# A helical minibinder against a 2TM effector domain

The starting design is a 66-residue minibinder that lays two helices against a helical face of its target, the SMODS and SLOG-associating 2TM effector domain-containing protein from Gammaproteobacteria.

Target: MSQSELLEKWRRMIVRLQIEHEVGARDFEKFSWKLGIPCVALSAVVSASAFSSIANSELVWPRYLAAGFSILTLVLSSLQTFLNFDSRAAAHQDAAEKLGAMAREIQEELASGKQDGSLGAVVTDLRKRLDAVLADAPTLPKSTIRRLGAGGGVPGDLARQEQDSVSV

Starting design: EKAILILPLVALRPTYPPMRRMLRYYRRRRRRRGDDDDDEAIEELLISQMEIQQQVMELLEKELQQ

Here is the predicted structure of the unmutated complex.
Amino acid sequence: MSQSELLEKWRRMIVRLQIEHEVGARDFEKFSWKLGIPCVALSAVVSASAFSSIANSELVWPRYLAAGFSILTLVLSSLQTFLNFDSRAAAHQDAAEKLGAMAREIQEELASGKQDGSLGAVVTDLRKRLDAVLADAPTLPKSTIRRLGAGGGVPGDLARQEQDSVSV
Amino acid sequence: EKAILILPLVALRPTYPPMRRMLRYYRRRRRRRGDDDDDEAIEELLISQMEIQQQVMELLEKELQQ
């Protein structure tokens, strides 16, 4: 296998990893969104209860309703801050940008027409940079890796047939 | 007696960051996919909720000062 063929293989792998991290970023964005829906719903209930408490000052129960839902809203907001799914999505996007830059660098080196002898230093440098990016990159969710592996890492027909036979 | 109204005032403030994130998501999606009536409706709902919350927070502050 020539070094140019090795670099092309690595470019394809790096682009696949870039796509995996972009999908991971979207998955964490969706999780942040799923926590946001209850937050919006609770804020609407708190707003309505608080307004009712002000408008109907004779009724005591809207005040306690507003206080109870306020506590639930605070717990949910604190949970969202602690889990910090938005920051996790940003970390995946950053990894994808770094991988994309590496893929463009490989494409530039291959386009330059350099001989295999001069590509050895490039291969070593890219290996070190790839290892550093992967060491710093956040871990992908197991479901994301399984989904992409089934479609991208093996012949898709065989992987899908096995998944279909298990899903029954 | 009116001190219990402090809880809704304090609770509504931390809900703005999640709503802003959802608003950015639907604005980005709308730009990528073009005008989708569902996405536009959700964006308008989020903006309306944020405005209603601000009005309620102002009313709560006024009530607590009395």

The binder's first helix runs from the target's Arg63, over small and nonpolar residues such as Ala67, Ser70 and Leu74, to Trp33 and Glu29. Its second helix follows the target from Val40 to Ile54. Every structure here, and every gain, loss or tie, is computed rather than measured. Each step makes replacements in the binder, working from the best design so far.

## Along the target's nonpolar face

The first step takes leucine 7 to isoleucine and proline 8 to tyrosine, and is predicted to impair binding greatly. Leu7 rests on the target's Ala67, and Pro8 on its Ala50 and Ala66. A tyrosine ring may be too large for that space, but the variant has no reliable placement to inspect.

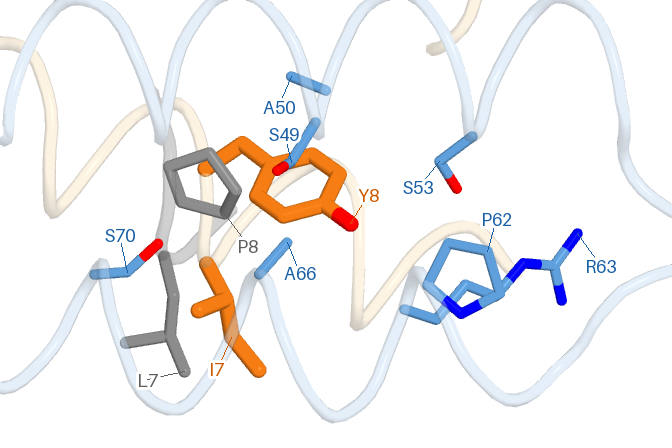
Proline 8 to tyrosine and leucine 7 to isoleucine, with old side chains gray, new ones orange and target residues, including Ala50 and Ala66, blue. Throughout, dashed lines are the polar contacts of just the one model drawn; the text goes by what most predictions agree on, which may be fewer bonds.

Changing isoleucine 6 to alanine, threonine 15 to serine and proline 18 to alanine is inferior by the score. Ile6 has no steady partner, while Thr15 meets the target's Cys39 and Ser43, and Pro18 its Cys39 and Gln80. All three side chains shrink, which could cost packing, though the new pose is uncertain.

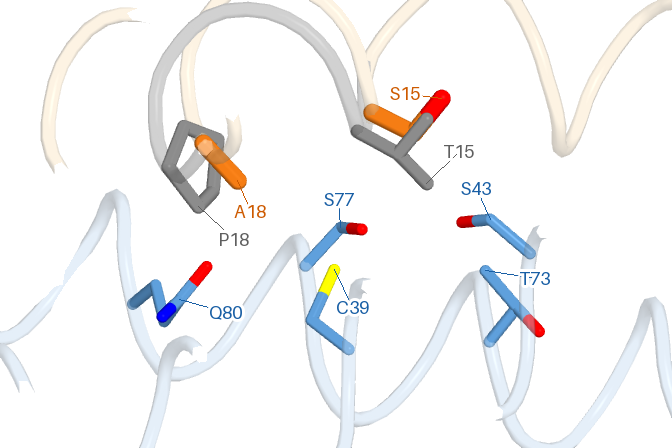
Threonine 15 to serine and proline 18 to alanine, near the target's Cys39, Ser43 and Gln80.

Valine 10 to asparagine with valine 56 to methionine is predicted to impair binding. Val10 grazes the target's Leu74, and Val56, on the second helix, sits against its Ser47. Either added polarity or added length could be responsible, and no dependable complex emerges to separate them.

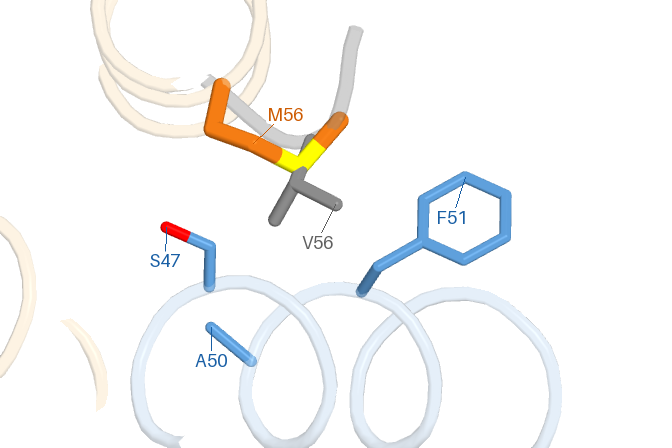
Valine 56 to methionine, beside the target's Ser47, Ala50 and Phe51.

Next come isoleucine 4 to valine, leucine 5 to methionine, methionine 22 to glutamate and leucine 46 to phenylalanine, together far inferior by the score. Ile4 and Leu5 lean on the target's Arg63, Met22 on its Gly36 and Leu46 on its Val40. The variant cannot be placed with confidence, but a charge pressed against glycine, with nothing there to balance it, is a plausible liability.

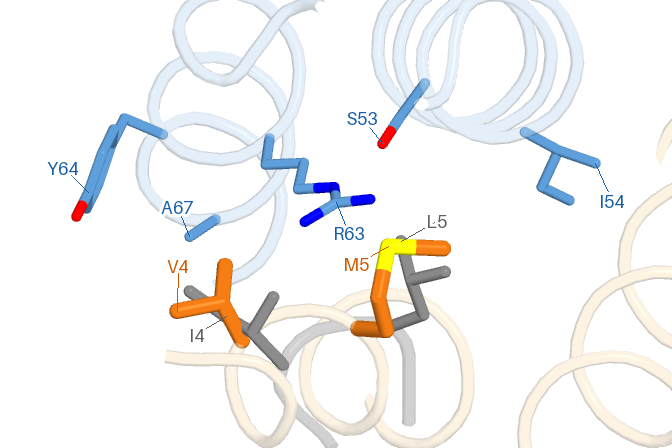
Isoleucine 4 to valine and leucine 5 to methionine, near the target's Arg63, Tyr64 and Ala67.

A step combining isoleucine 4 to alanine, proline 8 to alanine, arginine 20 to glutamine and arginine 28 to tyrosine is predicted to impair binding. Neither arginine has a steady target contact, whereas Ile4 covers the target's Arg63, Tyr64 and Ala67. Alanine may cover too little, though the resulting geometry is unresolved.

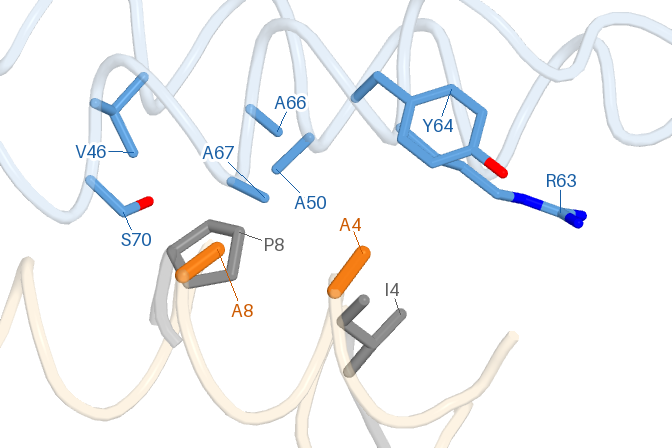
Isoleucine 4 to alanine and proline 8 to alanine, with the target's Ala50, Arg63 and Ala67.

Pairing proline 8 to alanine with threonine 15 to serine is far inferior by the score. This trims the side chains facing the target's Ala50 and Ala66 and its Cys39 and Ser43, and leaves no trustworthy pose. The starting design may have little packing to spare.

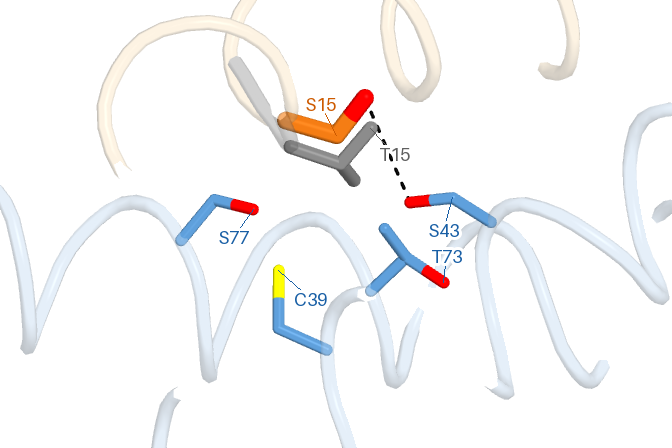
Threonine 15 to serine, among the target's Cys39, Ser43, Thr73 and Ser77.

Taking leucine 5 to arginine, valine 10 to alanine and glutamine 53 to glutamate is predicted to impair binding. Leu5 touches the target's Arg63, so arginine could bring repulsion. Gln53 hydrogen-bonds to the target's Ser43, where a carboxylate could be costly to bury. Without a settled pose both ideas are conjecture, and the starting design remains the best so far.

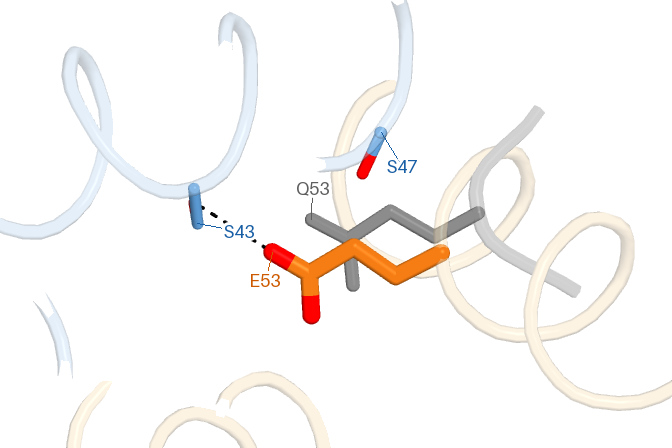
Glutamine 53 to glutamate, facing the target's Ser43 and Ser47.

## The first helix, end to end

Tyrosine 26 to glutamine, arginine 28 to tyrosine and arginine 32 to histidine are together predicted to improve binding, and all are carried forward. Gln26 gives up most of the old ring's contact with the target's Trp33. But where the arginines had no steady partners, Tyr28 lies against the target's Gln93 and hydrogen-bonds to its Asp94, and His32 bonds to its Glu97. Binder Arg29 also gains a salt bridge to target Glu29, while binder Thr15 loosens its packing. The new hold on this polar patch probably outweighs the losses, though no single replacement can claim the credit.

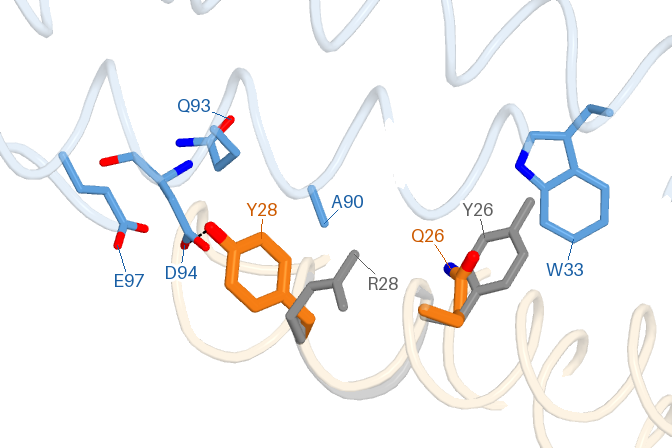
Arginine 28 to tyrosine and tyrosine 26 to glutamine near the target's Trp33, Gln93 and Asp94, with the old binder laid onto the new pose.

Isoleucine 4 to proline with proline 14 to histidine is superior by the score, and both are kept. Pro4 retains the target's Arg63 but releases its Tyr64 and Ala67. His14 still meets the target's Leu74 and adds a backbone hydrogen bond with its Ser77, and binder Tyr25 gains a bond to target Glu29. Proline generally suits a helix's first turn better than its middle, so the benefit may lie partly in the backbone.

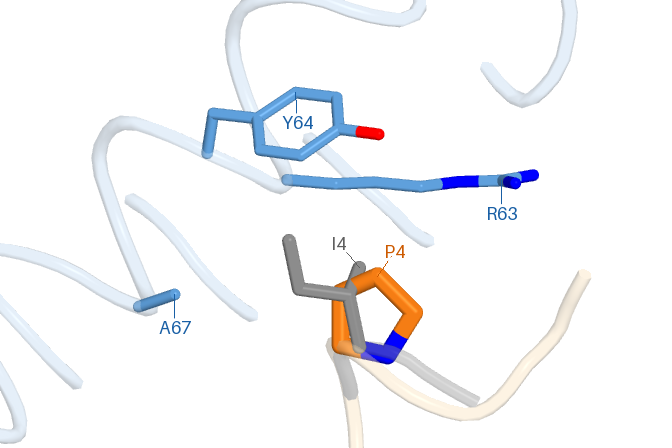
Isoleucine 4 to proline, beside the target's Arg63, Tyr64 and Ala67.

The next step takes proline 8 to alanine, threonine 15 to serine, proline 18 to alanine and arginine 27 to tyrosine. It is predicted to improve binding and becomes the best design so far. Ser15 hydrogen-bonds to the target's Ser43, which threonine was only brushing. Ala8 and Ala18 touch the target's Ala66 and Gln80 more lightly than the prolines did, and position 27 stays out of steady contact.

Removing internal prolines may let the helix seat more evenly, as binder Leu7 now reaches target Ser70 and binder Met19 target Val40. Yet the same replacements at 8 and 15 were far inferior as a pair in the starting design, so their effect seems to depend on the surrounding sequence.

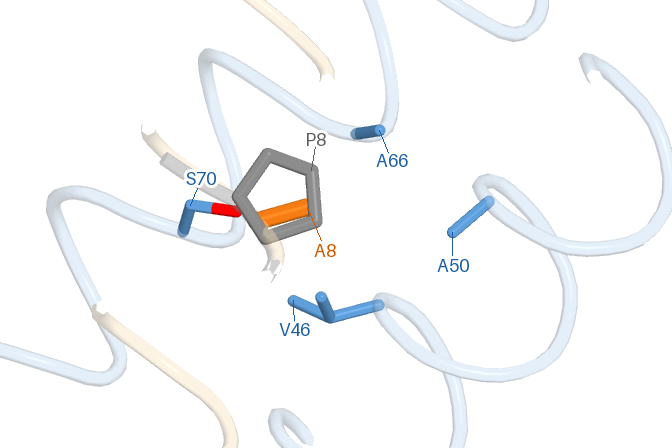
Proline 8 to alanine, among the target's Val46, Ala50, Ala66 and Ser70.

Proline 4 to glutamine with serine 15 to threonine is inferior by the score. Gln4 still contacts the target's Arg63, and Thr15 keeps the bond to its Ser43 while adding contact with its Cys39 and Thr73. These local contacts do not explain the decline, although farther away binder Arg21 and Glu63 lose packing against target Thr81 and Ile54.

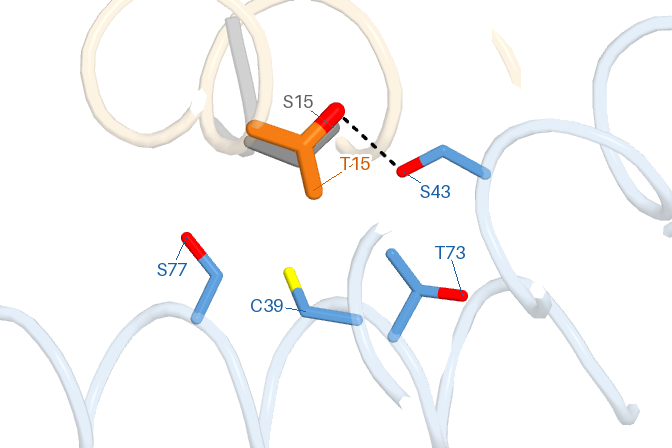
Serine 15 to threonine, with the target's Cys39, Ser43 and Thr73.

## The second helix and its neighbours on the first

Histidine 32 to arginine with leucine 59 to phenylalanine leaves predicted binding about the same and is not adopted. Arg32 trades histidine's hydrogen bond and packing with the target's Glu97 for a salt bridge. Phe59 meets the target's Ile54 where leucine met its Phe51. Both look like exchanges of comparable interactions.

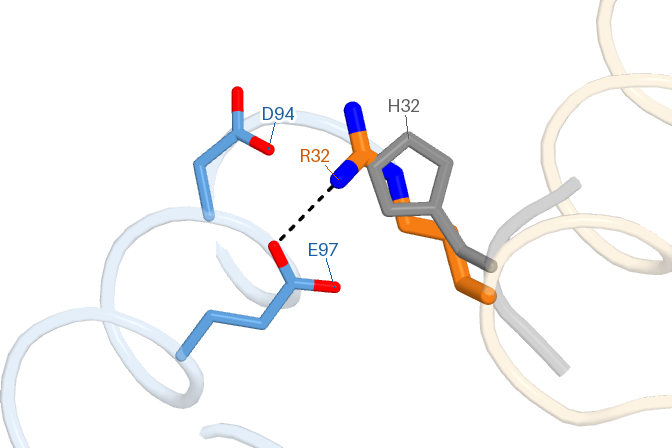
Histidine 32 to arginine, opposite the target's Asp94 and Glu97.

Leucine 12 to alanine, methionine 22 to glutamate, isoleucine 42 to leucine and valine 56 to methionine are jointly predicted to impair binding severely. Leu12, Ile42 and Val56 rest on the target's Val46, Trp33 and Ser47 respectively, and Met22 now spans its Trp33, Gly36, Val40 and Gln80. That largely nonpolar niche seems a poor home for glutamate, but four simultaneous changes and an unreliable pose leave the cause open.

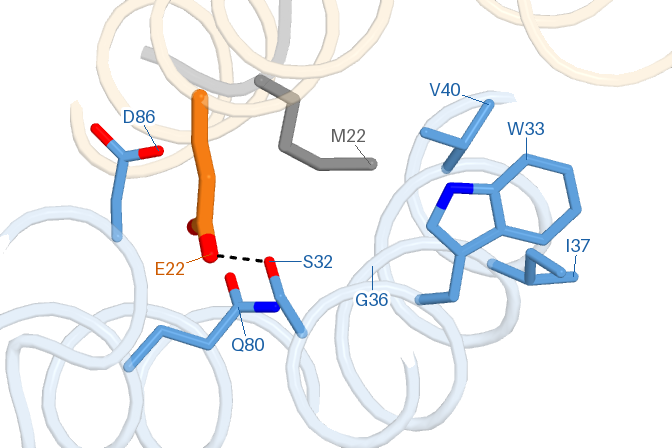
Methionine 22 to glutamate, near the target's Trp33, Gly36, Val40 and Gln80.

Histidine 32 to arginine, now with glutamine 53 to methionine, is about level by the score, so neither is kept. Arg32 forms salt bridges with the target's Asp94 as well as Glu97, and Met53 settles against its Ser43, which glutamine only skimmed. Perhaps offsetting this, binder Ser15 loses its bond to that serine and binder Met22 slips off target Val40.

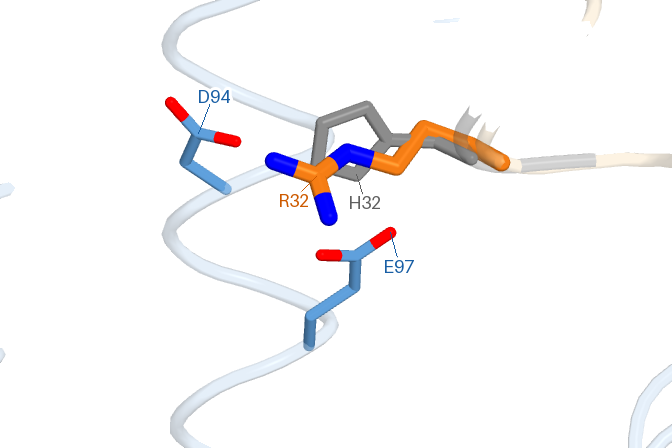
Histidine 32 to arginine, with the target's acidic pair Asp94 and Glu97.

Changing isoleucine 6 to alanine, aspartate 35 to proline and glutamine 53 to leucine is predicted to improve binding, and all three are retained. Leu53 fits against the target's Ser43, which binder Leu12 now also reaches, although binder His14 gives up contacts with target Ser77 and Ser78. Positions 6 and 35 have no steady target contact before or after. Closer packing around the serine is an attractive explanation, but Pro35 might also help by stiffening the loop between the binder's helices.

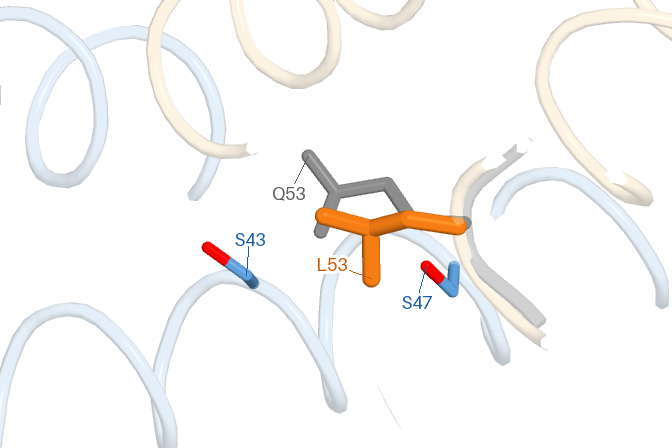
Glutamine 53 to leucine, facing the target's Ser43 and Ser47.

Arginine 29 to methionine with valine 56 to leucine is inferior by the score. Met29 touches the target's Gln93 in place of arginine's glancing contact with its Glu29. Leu56 keeps the target's Ser47 and adds its Phe51. The added contacts do not account for the result; losing a positive charge near a glutamate, or crowding at position 56, might.

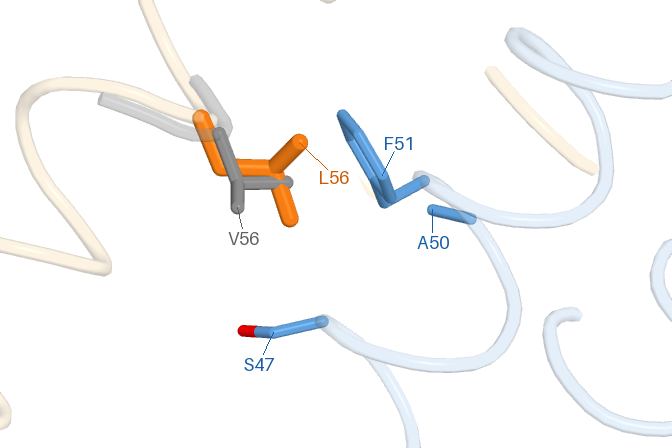
Valine 56 to leucine, beside the target's Ser47, Ala50 and Phe51.

Leucine 46 to serine with glutamate 63 to leucine is predicted to impair binding greatly. The binder's position 63 meets target Ile54 either way, while Ser46 loses leucine's light touch on the target's Trp33 and Val40. That seems too little for so large a drop. Leu46 may instead brace the binder's helices, since binder Met22, Tyr25 and Leu60 also lose interactions with target Val40, Glu29 and Ala50 respectively.

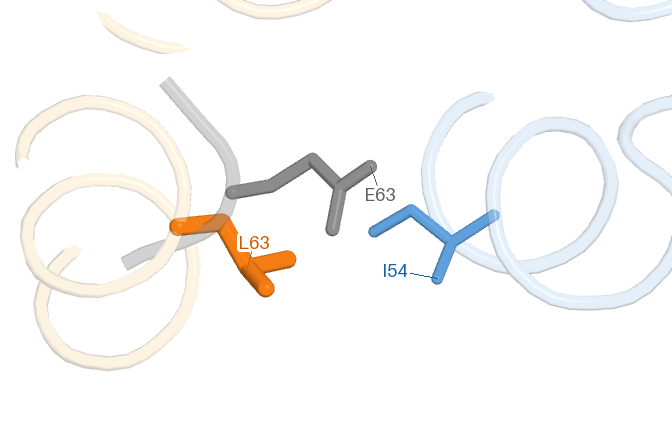
Glutamate 63 to leucine, next to the target's Ile54.

Proline 4 to phenylalanine, methionine 19 to isoleucine, aspartate 39 to asparagine and leucine 53 to aspartate give a design inferior by the score. Phe4 extends from the target's Arg63 to its Ala67, Ile19 keeps its Val40, and the binder's position 39 remains without a partner. Asp53 replaces leucine's packing with hydrogen bonds to the target's Ser43 and Ser47, while binder Ser15 loses its own bond to Ser43. The new bonds may not repay the cost of stripping water from a carboxylate.

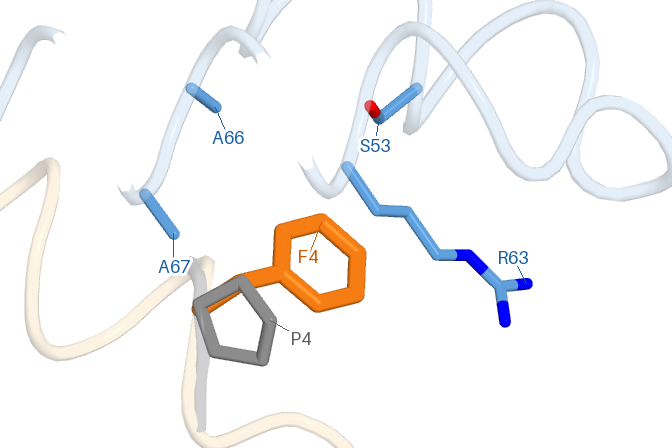
Proline 4 to phenylalanine, near the target's Arg63, Ala66 and Ala67.

## Around the target's Trp33 and Asp94

Arginine 21 to glutamate, methionine 22 to serine and tyrosine 28 to glutamate are together far inferior by the score. Arg21 held the target's Thr81, and Tyr28 its Ala90, Gln93 and Asp94; neither glutamate finds a steady partner. Ser22 leaves the nonpolar niche by the target's Trp33 and hydrogen-bonds to its Ser32, Gln80 and Asp86. The binder shifts, losing packing as far back as its own Leu7, Val10 and Ala11. Repulsion from an acidic surface and loss of methionine's bulk could both contribute.

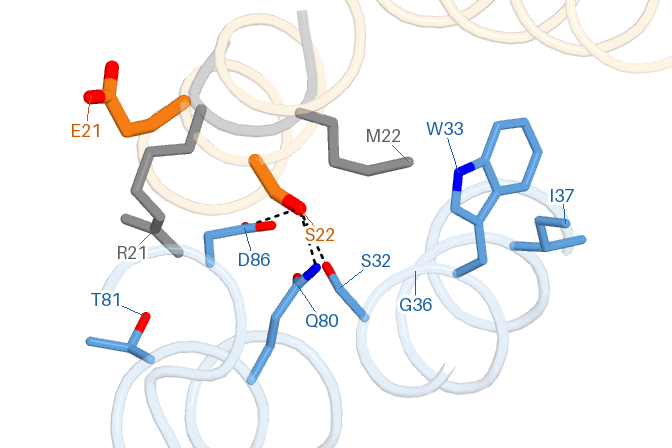
Methionine 22 to serine and arginine 21 to glutamate, with the target's Trp33, Gln80, Thr81 and Asp86.

## The whole interface

The best design overall is the one that gained Ala6, Pro35 and Leu53, and it is far superior to the start by the score, with a confidently predicted interface. From earlier steps it carries Pro4, Ala8, His14, Ser15, Ala18, Gln26, Tyr27, Tyr28 and His32.

Final design: EKAPLALALVALRHSYPAMRRMLRYQYYRRRHRGPDDDDEAIEELLISQMEILQQVMELLEKELQQ

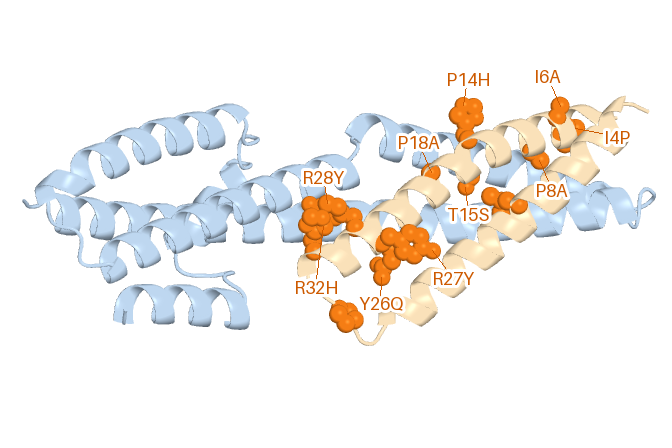
The final complex, with the target pale blue, the binder pale orange and side chains that differ from the start as orange spheres.

The predictions favor a long first helix that is mostly nonpolar where it begins and hydrogen-bonding where it ends. Binder Leu7, Val10, Ala11 and Leu12 supply aliphatic packing against the target's Val46 and its stretch from Ala67 to Leu74. A small hydroxyl at binder position 15 meets target Ser43, and methionines at 19 and 22 cover target Val40, with Met22 reaching Trp33. Farther along, binder Arg21, Tyr25, Tyr28 and His32 bond to target Thr81, Glu29, Asp94 and Glu97 respectively, the tyrosines adding ring packing, and binder Arg33 pairs with Glu29. Arginine appears about as acceptable as histidine at 32.

On the second helix, they favor moderate aliphatic side chains: Ile42, Leu53, Val56, Leu59 and Leu60 follow the target from Trp33 to Phe51, with binder Leu46 possibly supporting them. Proline is favored at the start of the first helix and in the loop, while its removal from mid-helix accompanied gains only once the polar patch was engaged.

Because replacements came in groups, the cautions are inferences. The predictions disfavor designs with acidic residues at binder positions 21, 22, 28 or 53, with serine at 22 or 46, with a bulky ring at 8, or with side chains larger than valine at 56.